A binder at this site had to cover exposed hydrophobic side chains while also accommodating nearby carboxylates, which are costly to strip of water. The target was a polymerase nucleotidyl transferase domain-containing protein from Microbacteriaceae.

Target sequence: MSEVIPVGEARAALTTTLRGFRSEPEDAEPVVIGSHRRPEAVLLPYAQYRALVDGRDDETADGSVQHLLPELRRLGGVIASLGRANHVADIRVFGSIARGDDHEASDVDLLVTPDRDASLFDLAQFEIDLEQLLGRPVDVVSARGLDPARDAAILAEATTL

Starting minibinder, 92 residues: MRRLRRAMRDYVEARRRGEPSNKPAAEFLRALIEALDEEVPRDPGVVKEILRGAAKPLGNPPLEASDEYHRRNYELVRRYYENKARRFERAA

The two are predicted to dock like this:
């Protein structure tokens, strides 16, 4: 289960967490540790860490404009865990990043589905948590505000992480 | 408050008629921010009513919190709506 968990809980579960990482090093969910739903640290499988580092090195060595979608996908487990801590699910990216025409100044546009317990404050906090994680502006939009007829372009381009 | 009611009506009508709505959405959110900024120092209880009235047209989750919670967390919500306004302005 992926969410922001307190230090004592993370410590108590450490052995089980590492066993899960060994069993599924590429797919096990990262553990986000913190207090009052504020992320402070992440435990992740070493294979996932290597993928993040290697992915950045490959993109830099290419010499082309850096597009953010591959990095967002590598962080997918962490992003999902932060979403659950803020009562949102079904996290998709849309806009320039989804189309592949983003640049360094582009915002990150995310489409989310709030659960029935969510409040507007959860969406706002999720934006803050993601801006801290990604180091760039993030815009979180509720799917419940979209009309399939009027917002078809957003829905068609939206892609899962 | 008159600006906010007009802007909300214009946004809702543009959406209903299938017309471009990015400019009306941006104006609605700017009017919302203006109304919130005006009312927080005067009447924090009215801030809750303003946020409730705006949530449904925007498809946002309900605000089920006390007047004191809205007052303490006003900046969080203001920041959220500022981000939305900027997105619609870029797309317009």
């Amino acid at each position: 289960m992926s969410e922001v968990i307190p230090v004592g809980e993370a410590r108590a579960a450490l052995t089980t967490t590492l066993r899960g990482f060994r069993s599924e090093p590429e797919d096990a969910e990262p553990v986000v540790i913190g207090s009052h739903r504020r992320p402070e640290a992440v435990l992740l499988p070493y294979a996932q860490y290597r993928a993040l580092v290697d992915g950045r090195d490959d993109e830099t060595a290419d010499g082309s404009v850096q597009h953010l979608l591959p990095e967002l996908r590598r962080l997918g487990g962490v992003i999902a865990s932060l979403g659950r801590a803020n009562h949102v699910a079904d996290i998709r990216v849309f806009g320039s990043i989804a189309r592949g025409d983003d640049h360094e100044a582009s915002d990150v546009d995310l489409l989310v589905t709030p659960d029935r317990d969510a409040s507007l404050f959860d969406l706002a906090q999720f934006e803050i948590d993601l801006e801290q994680l990604l180091g760039r502006p993030v815009d979180v939009v509720s799917a419940r505000g979209l009309d399939p007829a009027r917002d078809a372009a957003i829905l068609a381009e939206a892609t899962t992480l | 408050m008159r600006r906010l009611r007009r802007a909300m009506r214009d946004y809702v009508e543009a959406r209903r008629r299938g017309e471009p709505s990015n400019k009306p959405a941006a104006e609605f959110l700017r009017a919302l921010i203006e109304a919130l900024d005006e009312e927080v120092p005067r009447d924090p209880g009215v801030v809750k009513e303003i946020l409730r009235g705006a949530a449904k047209p925007l498809g946002n989750p309900p605000l089920e919190a006390s007047d004191e919670y809205h007052r303490r967390n006003y900046e969080l919500v203001r920041r959220y709506y500022e981000n939305k306004a900027r997105r619609f302005e870029r797309a317009a």

All structures and binding effects described here came from computational prediction, not from experiments. The binder met the target mainly through helix 4 and the preceding loop. Each round introduced mutations into the best binder so far, called the reference, and was judged against it.

## Round 1: Positions 73 and 83

Asn73Lys with Asn83Arg gave a better predicted binder, and both were kept. On helix 4, Lys73 lay against the target's Phe121, as the asparagine had. Asn83 had hydrogen-bonded to target Glu127, whereas Arg83 formed salt bridges with Asp107, Glu127 and Glu131 and a hydrogen bond to the Val138 backbone. A long cation plausibly suited this acidic patch, although neither mutation was tested alone.

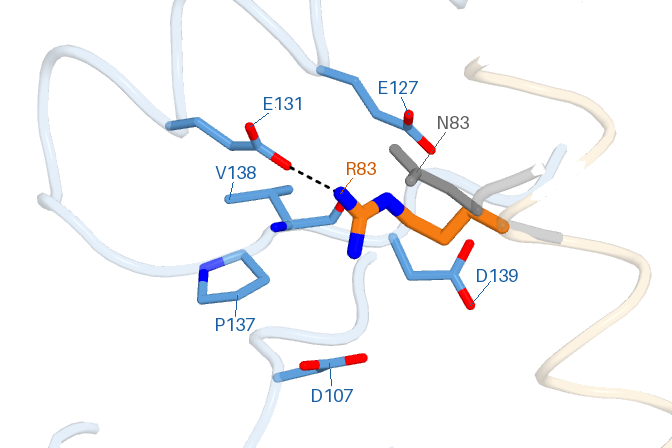
Asn83Arg, with the old side chain gray, the new one orange, and target residues including Asp107, Glu127 and Glu131 blue. Here and below, any dashes link polar atoms that lie close in one sampled model; some don't hold up in repeat predictions, and the text doesn't count them.

## Round 2: Positions 15 and 58

Arg15Pro and Leu58Phe made a far poorer predicted binder. Arg15 in helix 1 and Leu58 in helix 3 had only grazed the target around Gly145, yet the variant could not be placed reliably. Proline may have disrupted its helix, or the larger phenylalanine may not have fitted.

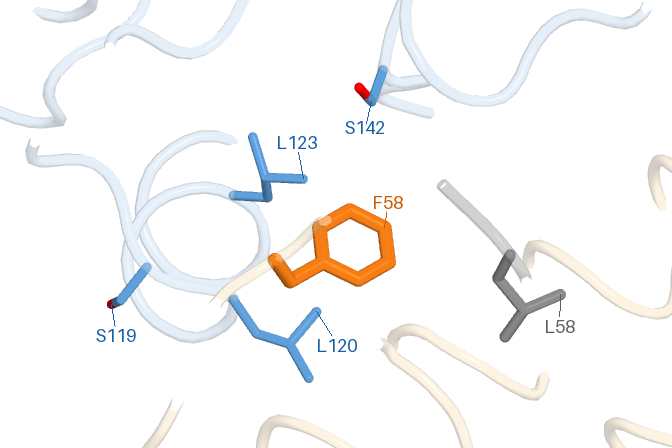
Leu58Phe overlaid on the reference pose, near target Leu120, Leu123 and Ser142.

## Round 3: Positions 76 and 77

With Leu76Ile and Val77Glu, the design was a much poorer predicted binder and had no dependable pose. On helix 4, Leu76 had rested on target Ile128, and Val77 on Leu120 and Phe121. Burying a carboxylate there was probably costly, though isoleucine's different branching may also have mattered.

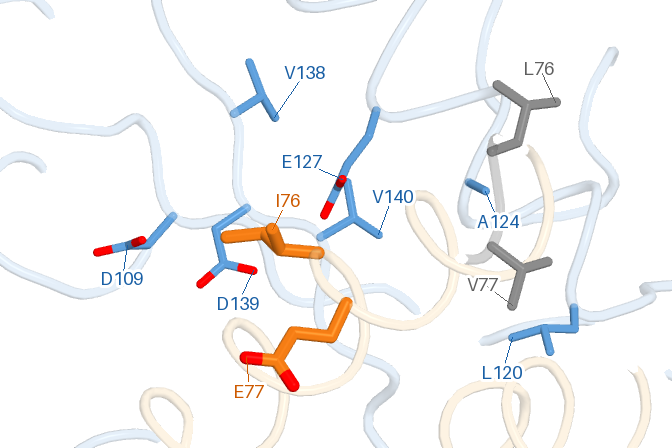
Leu76Ile and Val77Glu overlaid on the reference pose, near target Leu120, Ala124 and Glu127.

## Round 4: Positions 21 and 22

Ser21Thr plus Asn22Asp yielded a far poorer predicted binder. Both original residues, where a loop entered helix 2, had hydrogen-bonded to target Arg150. The variant's placement was uncertain, and the contacts did not explain so large a loss, since both replacements could in principle also bond to arginine.

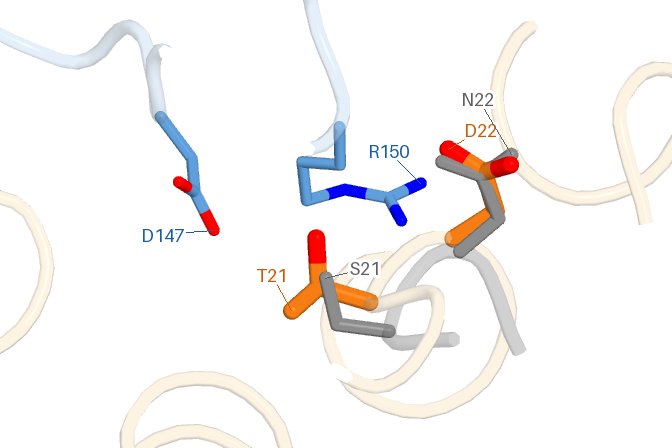
Ser21Thr and Asn22Asp overlaid on the reference pose, beside target Asp147 and Arg150.

## Round 5: Positions 64 and 87

Combining Glu64Asp and Arg87Glu produced a much poorer predicted binder. Loop residue Glu64 had only brushed target Asp117, but Arg87 on helix 4 had formed a salt bridge with Asp139 and leaned on Val141. No reliable complex emerged, perhaps because reversing that charge turned attraction into repulsion.

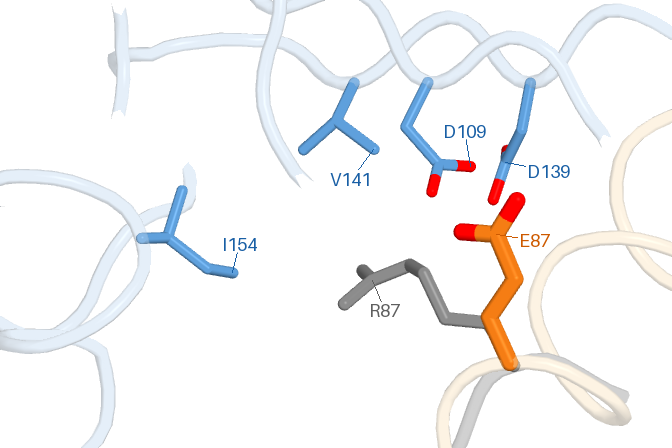
Arg87Glu overlaid on the reference pose, near target Asp109, Asp139 and Val141.

## Round 6: Position 40

The Val40Met variant was a better predicted binder and became the reference. Neither side chain at this helix 2 position touched the target consistently. Elsewhere, binder Asn22 lost its hydrogen bond to target Arg150, and binder Asp67 its contact with Phe121. The contacts left the gain unexplained.

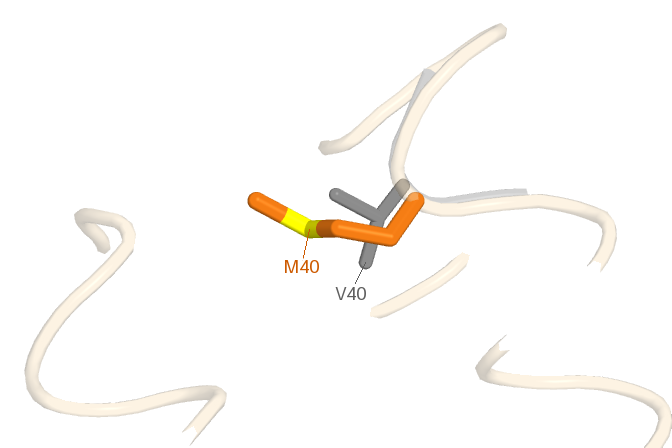
Val40Met, with no target residue close enough to be drawn.

## Round 7: Positions 79 and 83

Arg79Tyr and Arg83Phe together gave a far poorer predicted binder, with no trustworthy pose. Both helix 4 arginines had formed salt bridges with target Glu127 and Glu131, and Arg83 had also bonded to the Val138 backbone. Neutral rings presumably left those acids without charged partners.

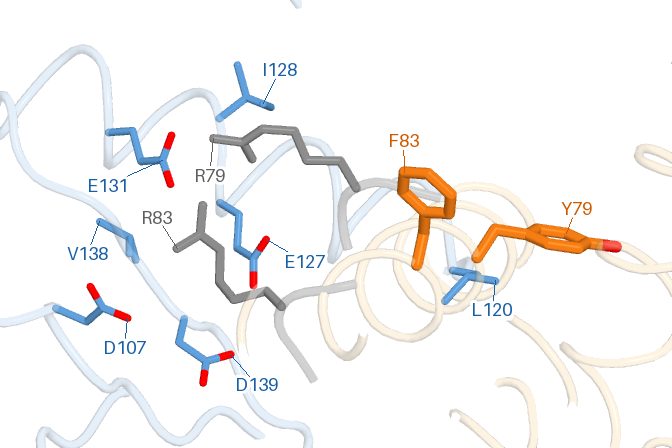
Arg79Tyr and Arg83Phe overlaid on the reference pose, near target Glu127, Ile128 and Glu131.

## Round 8: Position 11

Tyr11Phe gave a comparable predicted binder and was not kept. Neither ring on helix 1 made lasting contact with the target, which suggested that the hydroxyl contributed little. Binder Arg83 gained packing against target Glu127, without evident benefit.

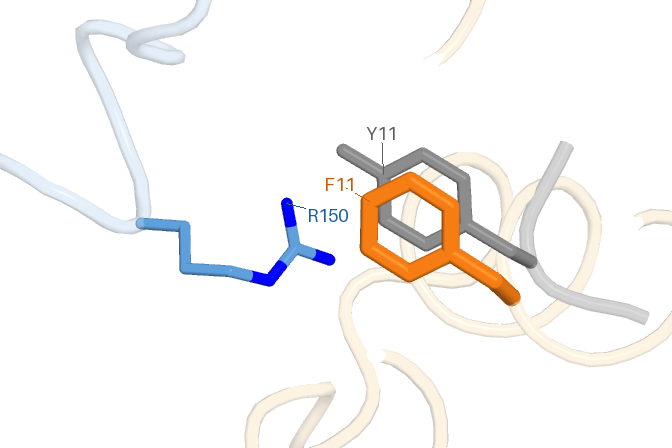
Tyr11Phe, shown with target Arg150.

## Round 9: Position 69

Tyr69Glu made a better predicted binder and was carried forward. The tyrosine on helix 4 had scarcely reached target Phe121, whereas glutamate packed against it, presumably through its methylene groups. Binder Ala65 also met that ring, and Arg15 gained a backbone hydrogen bond to target Arg150, so the benefit may have come from a broader adjustment in fit.

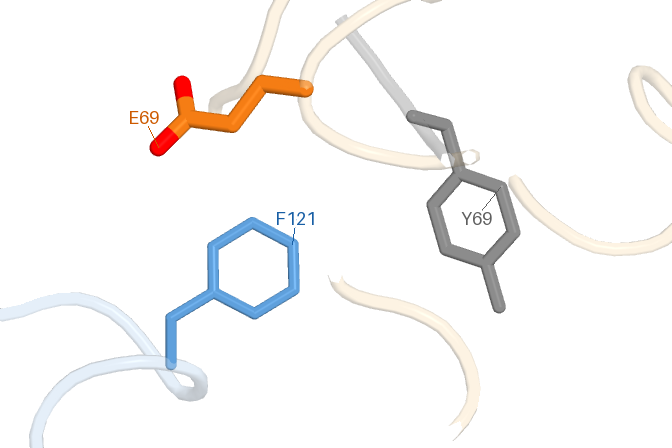
Tyr69Glu beside target Phe121.

## Round 10: Positions 76 and 83

The variant carrying Leu76Arg and Arg83Glu was a much poorer predicted binder. Leu76 had covered target Ala124, Gln125 and Ile128, while Arg83 had paired with Glu131 and touched Pro137. No convincing pose remained. A charge on the largely nonpolar patch, an acid facing other acids, or both could have been responsible.

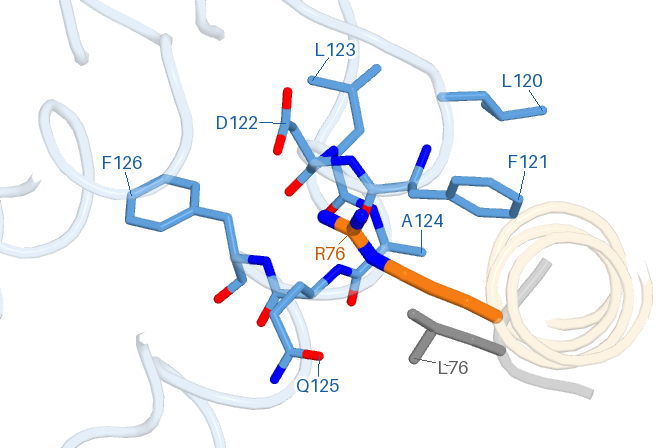
Leu76Arg overlaid on the reference pose, near target Phe121, Ala124 and Gln125.

## Round 11: Positions 81 and 87

Tyr81Ala with Arg87Met resulted in a far poorer predicted binder that could not be positioned with confidence. On helix 4, Tyr81 had contacted target Leu120, and Arg87 had formed a salt bridge with Asp139. Alanine removed bulk and methionine removed charge, and the two losses could not be separated.

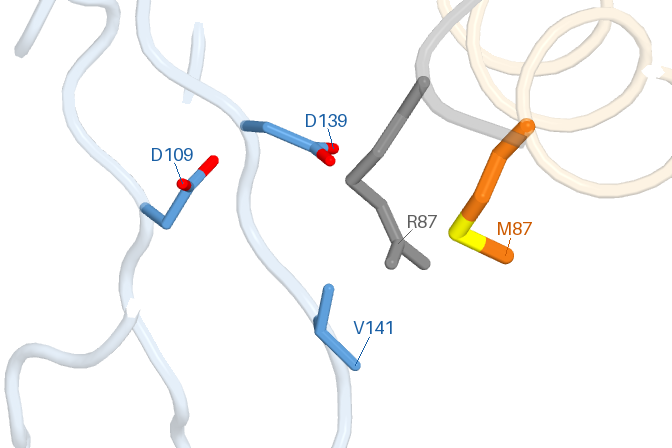
Arg87Met with target Asp109, Asp139 and Val141.

## Round 12: Position 62

Pro62Ile alone made a much poorer predicted binder. The backbone of this loop proline had hydrogen-bonded to that of target Leu120, while the variant had no well-defined placement. Because isoleucine offers the same carbonyl, the likelier loss was proline's restraint on the loop's shape.

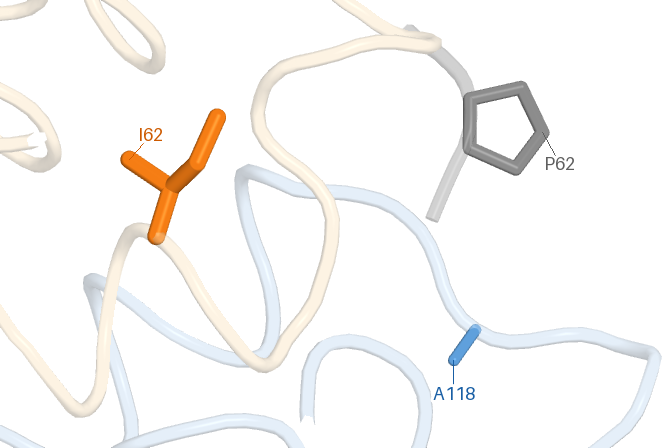
Pro62Ile overlaid on the reference pose, beside target Ala118.

## Round 13: Position 79

On its own, Arg79Tyr gave a poorer predicted binder. Tyrosine preserved the packing on target Ile128 but replaced salt bridges to Glu127 and Glu131 with a hydrogen bond to Glu131. This suggested that the charge mattered, and that a neutral donor was only a partial substitute.

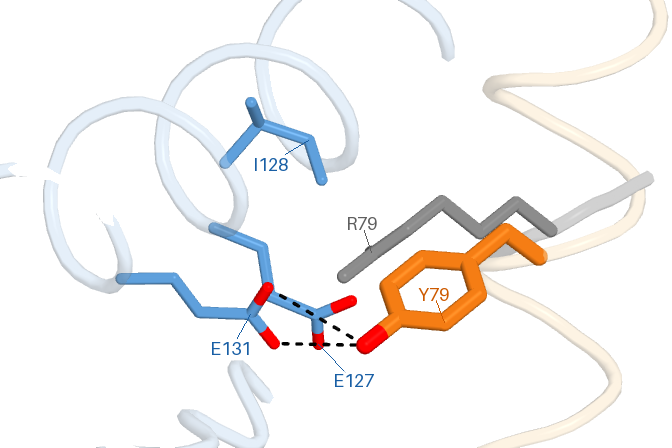
Arg79Tyr with target Glu127, Ile128 and Glu131.

## Round 14: Positions 70 and 84

His70Met and Lys84Arg produced a better predicted binder, and both helix 4 mutations were retained. Met70 settled against target Phe121, which histidine had only skimmed. Lys84 had formed salt bridges with target Glu127 and Asp139, yet Arg84 made no persistent contact. Binder Leu76 gained contact with Phe121 and Arg83 bonded to the target's Val138 backbone, while Pro62 lost its backbone bond. Better packing may have outweighed the losses, but neither mutation could be credited alone.

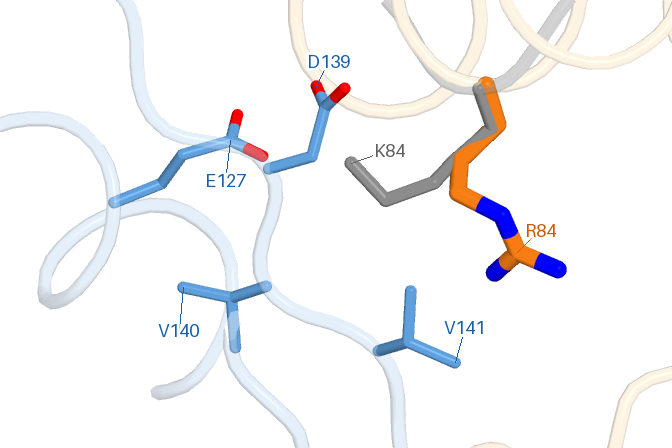
Lys84Arg with target Glu127, Asp139, Val140 and Val141.

## Round 15: Positions 76 and 77

Leu76Met plus Val77Phe gave a poorer predicted binder. Both replacements touched the same target residues as before, but binder Asn60, Met70 and Arg79 lost their packing on Leu120, Phe121 and Ile128, respectively. The added bulk may have held these neighbors away from the target.

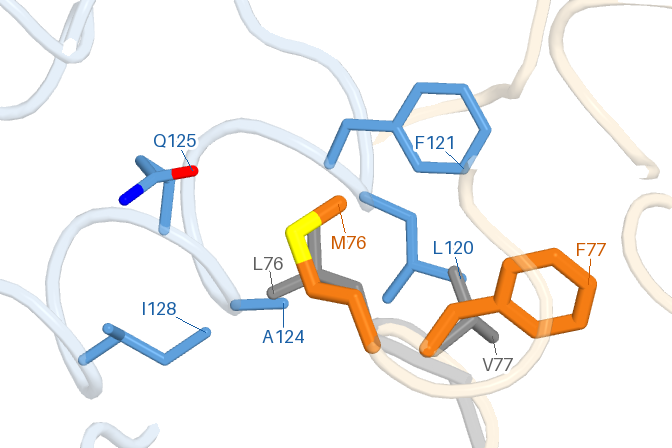
Leu76Met and Val77Phe with target Leu120, Phe121, Ala124, Gln125 and Ile128.

## What the predictions favored

The round 14 design was the best overall and a far better predicted binder than the start. It carried Val40Met, Tyr69Glu, His70Met, Asn73Lys, Asn83Arg and Lys84Arg.

Final sequence: MRRLRRAMRDYVEARRRGEPSNKPAAEFLRALIEALDEEMPRDPGVVKEILRGAAKPLGNPPLEASDEEMRRKYELVRRYYERRARRFERAA

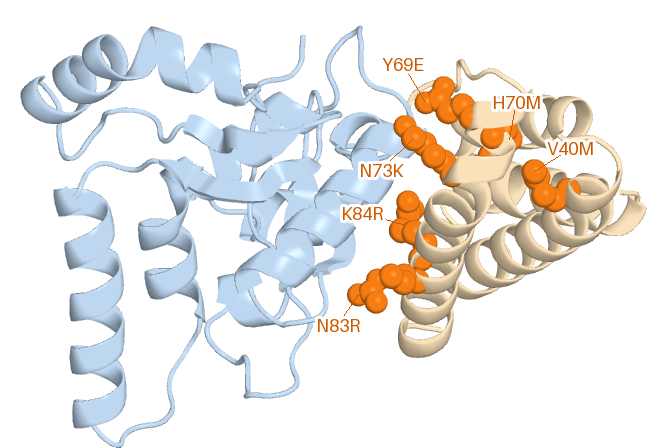
The final complex, with the target pale blue, the binder pale orange, and side chains that differ from the start as orange spheres.

The predictions favored a helix 4 that was nonpolar over the target's Leu120, Phe121, Ala124 and Ile128, and positive over its acids. Compact aliphatic residues at binder positions 76 and 77 formed the hydrophobic center with Tyr80 and Tyr81, while the flexible chains of Glu69, Met70 and Lys73 lay around target Phe121. Binder Arg79 and Arg83 paired with target Glu127 and Glu131, Arg87 with Asp109 and Asp139, and Arg90 with Asp107. Beyond that helix, binder Pro61 packed near target Leu123, proline was preferred at 62, and Arg15 engaged target Arg150 and Asp151.

The predictions disfavored charge or extra bulk at binder positions 76 and 77, neutral or acidic replacements for the arginines at 79, 83 and 87, and alanine at 81. Pro15 with Phe58, and Thr21 with Asp22, were also combinations to avoid. Most of these warnings rested on paired mutations, and only those for positions 62 and 79 were isolated.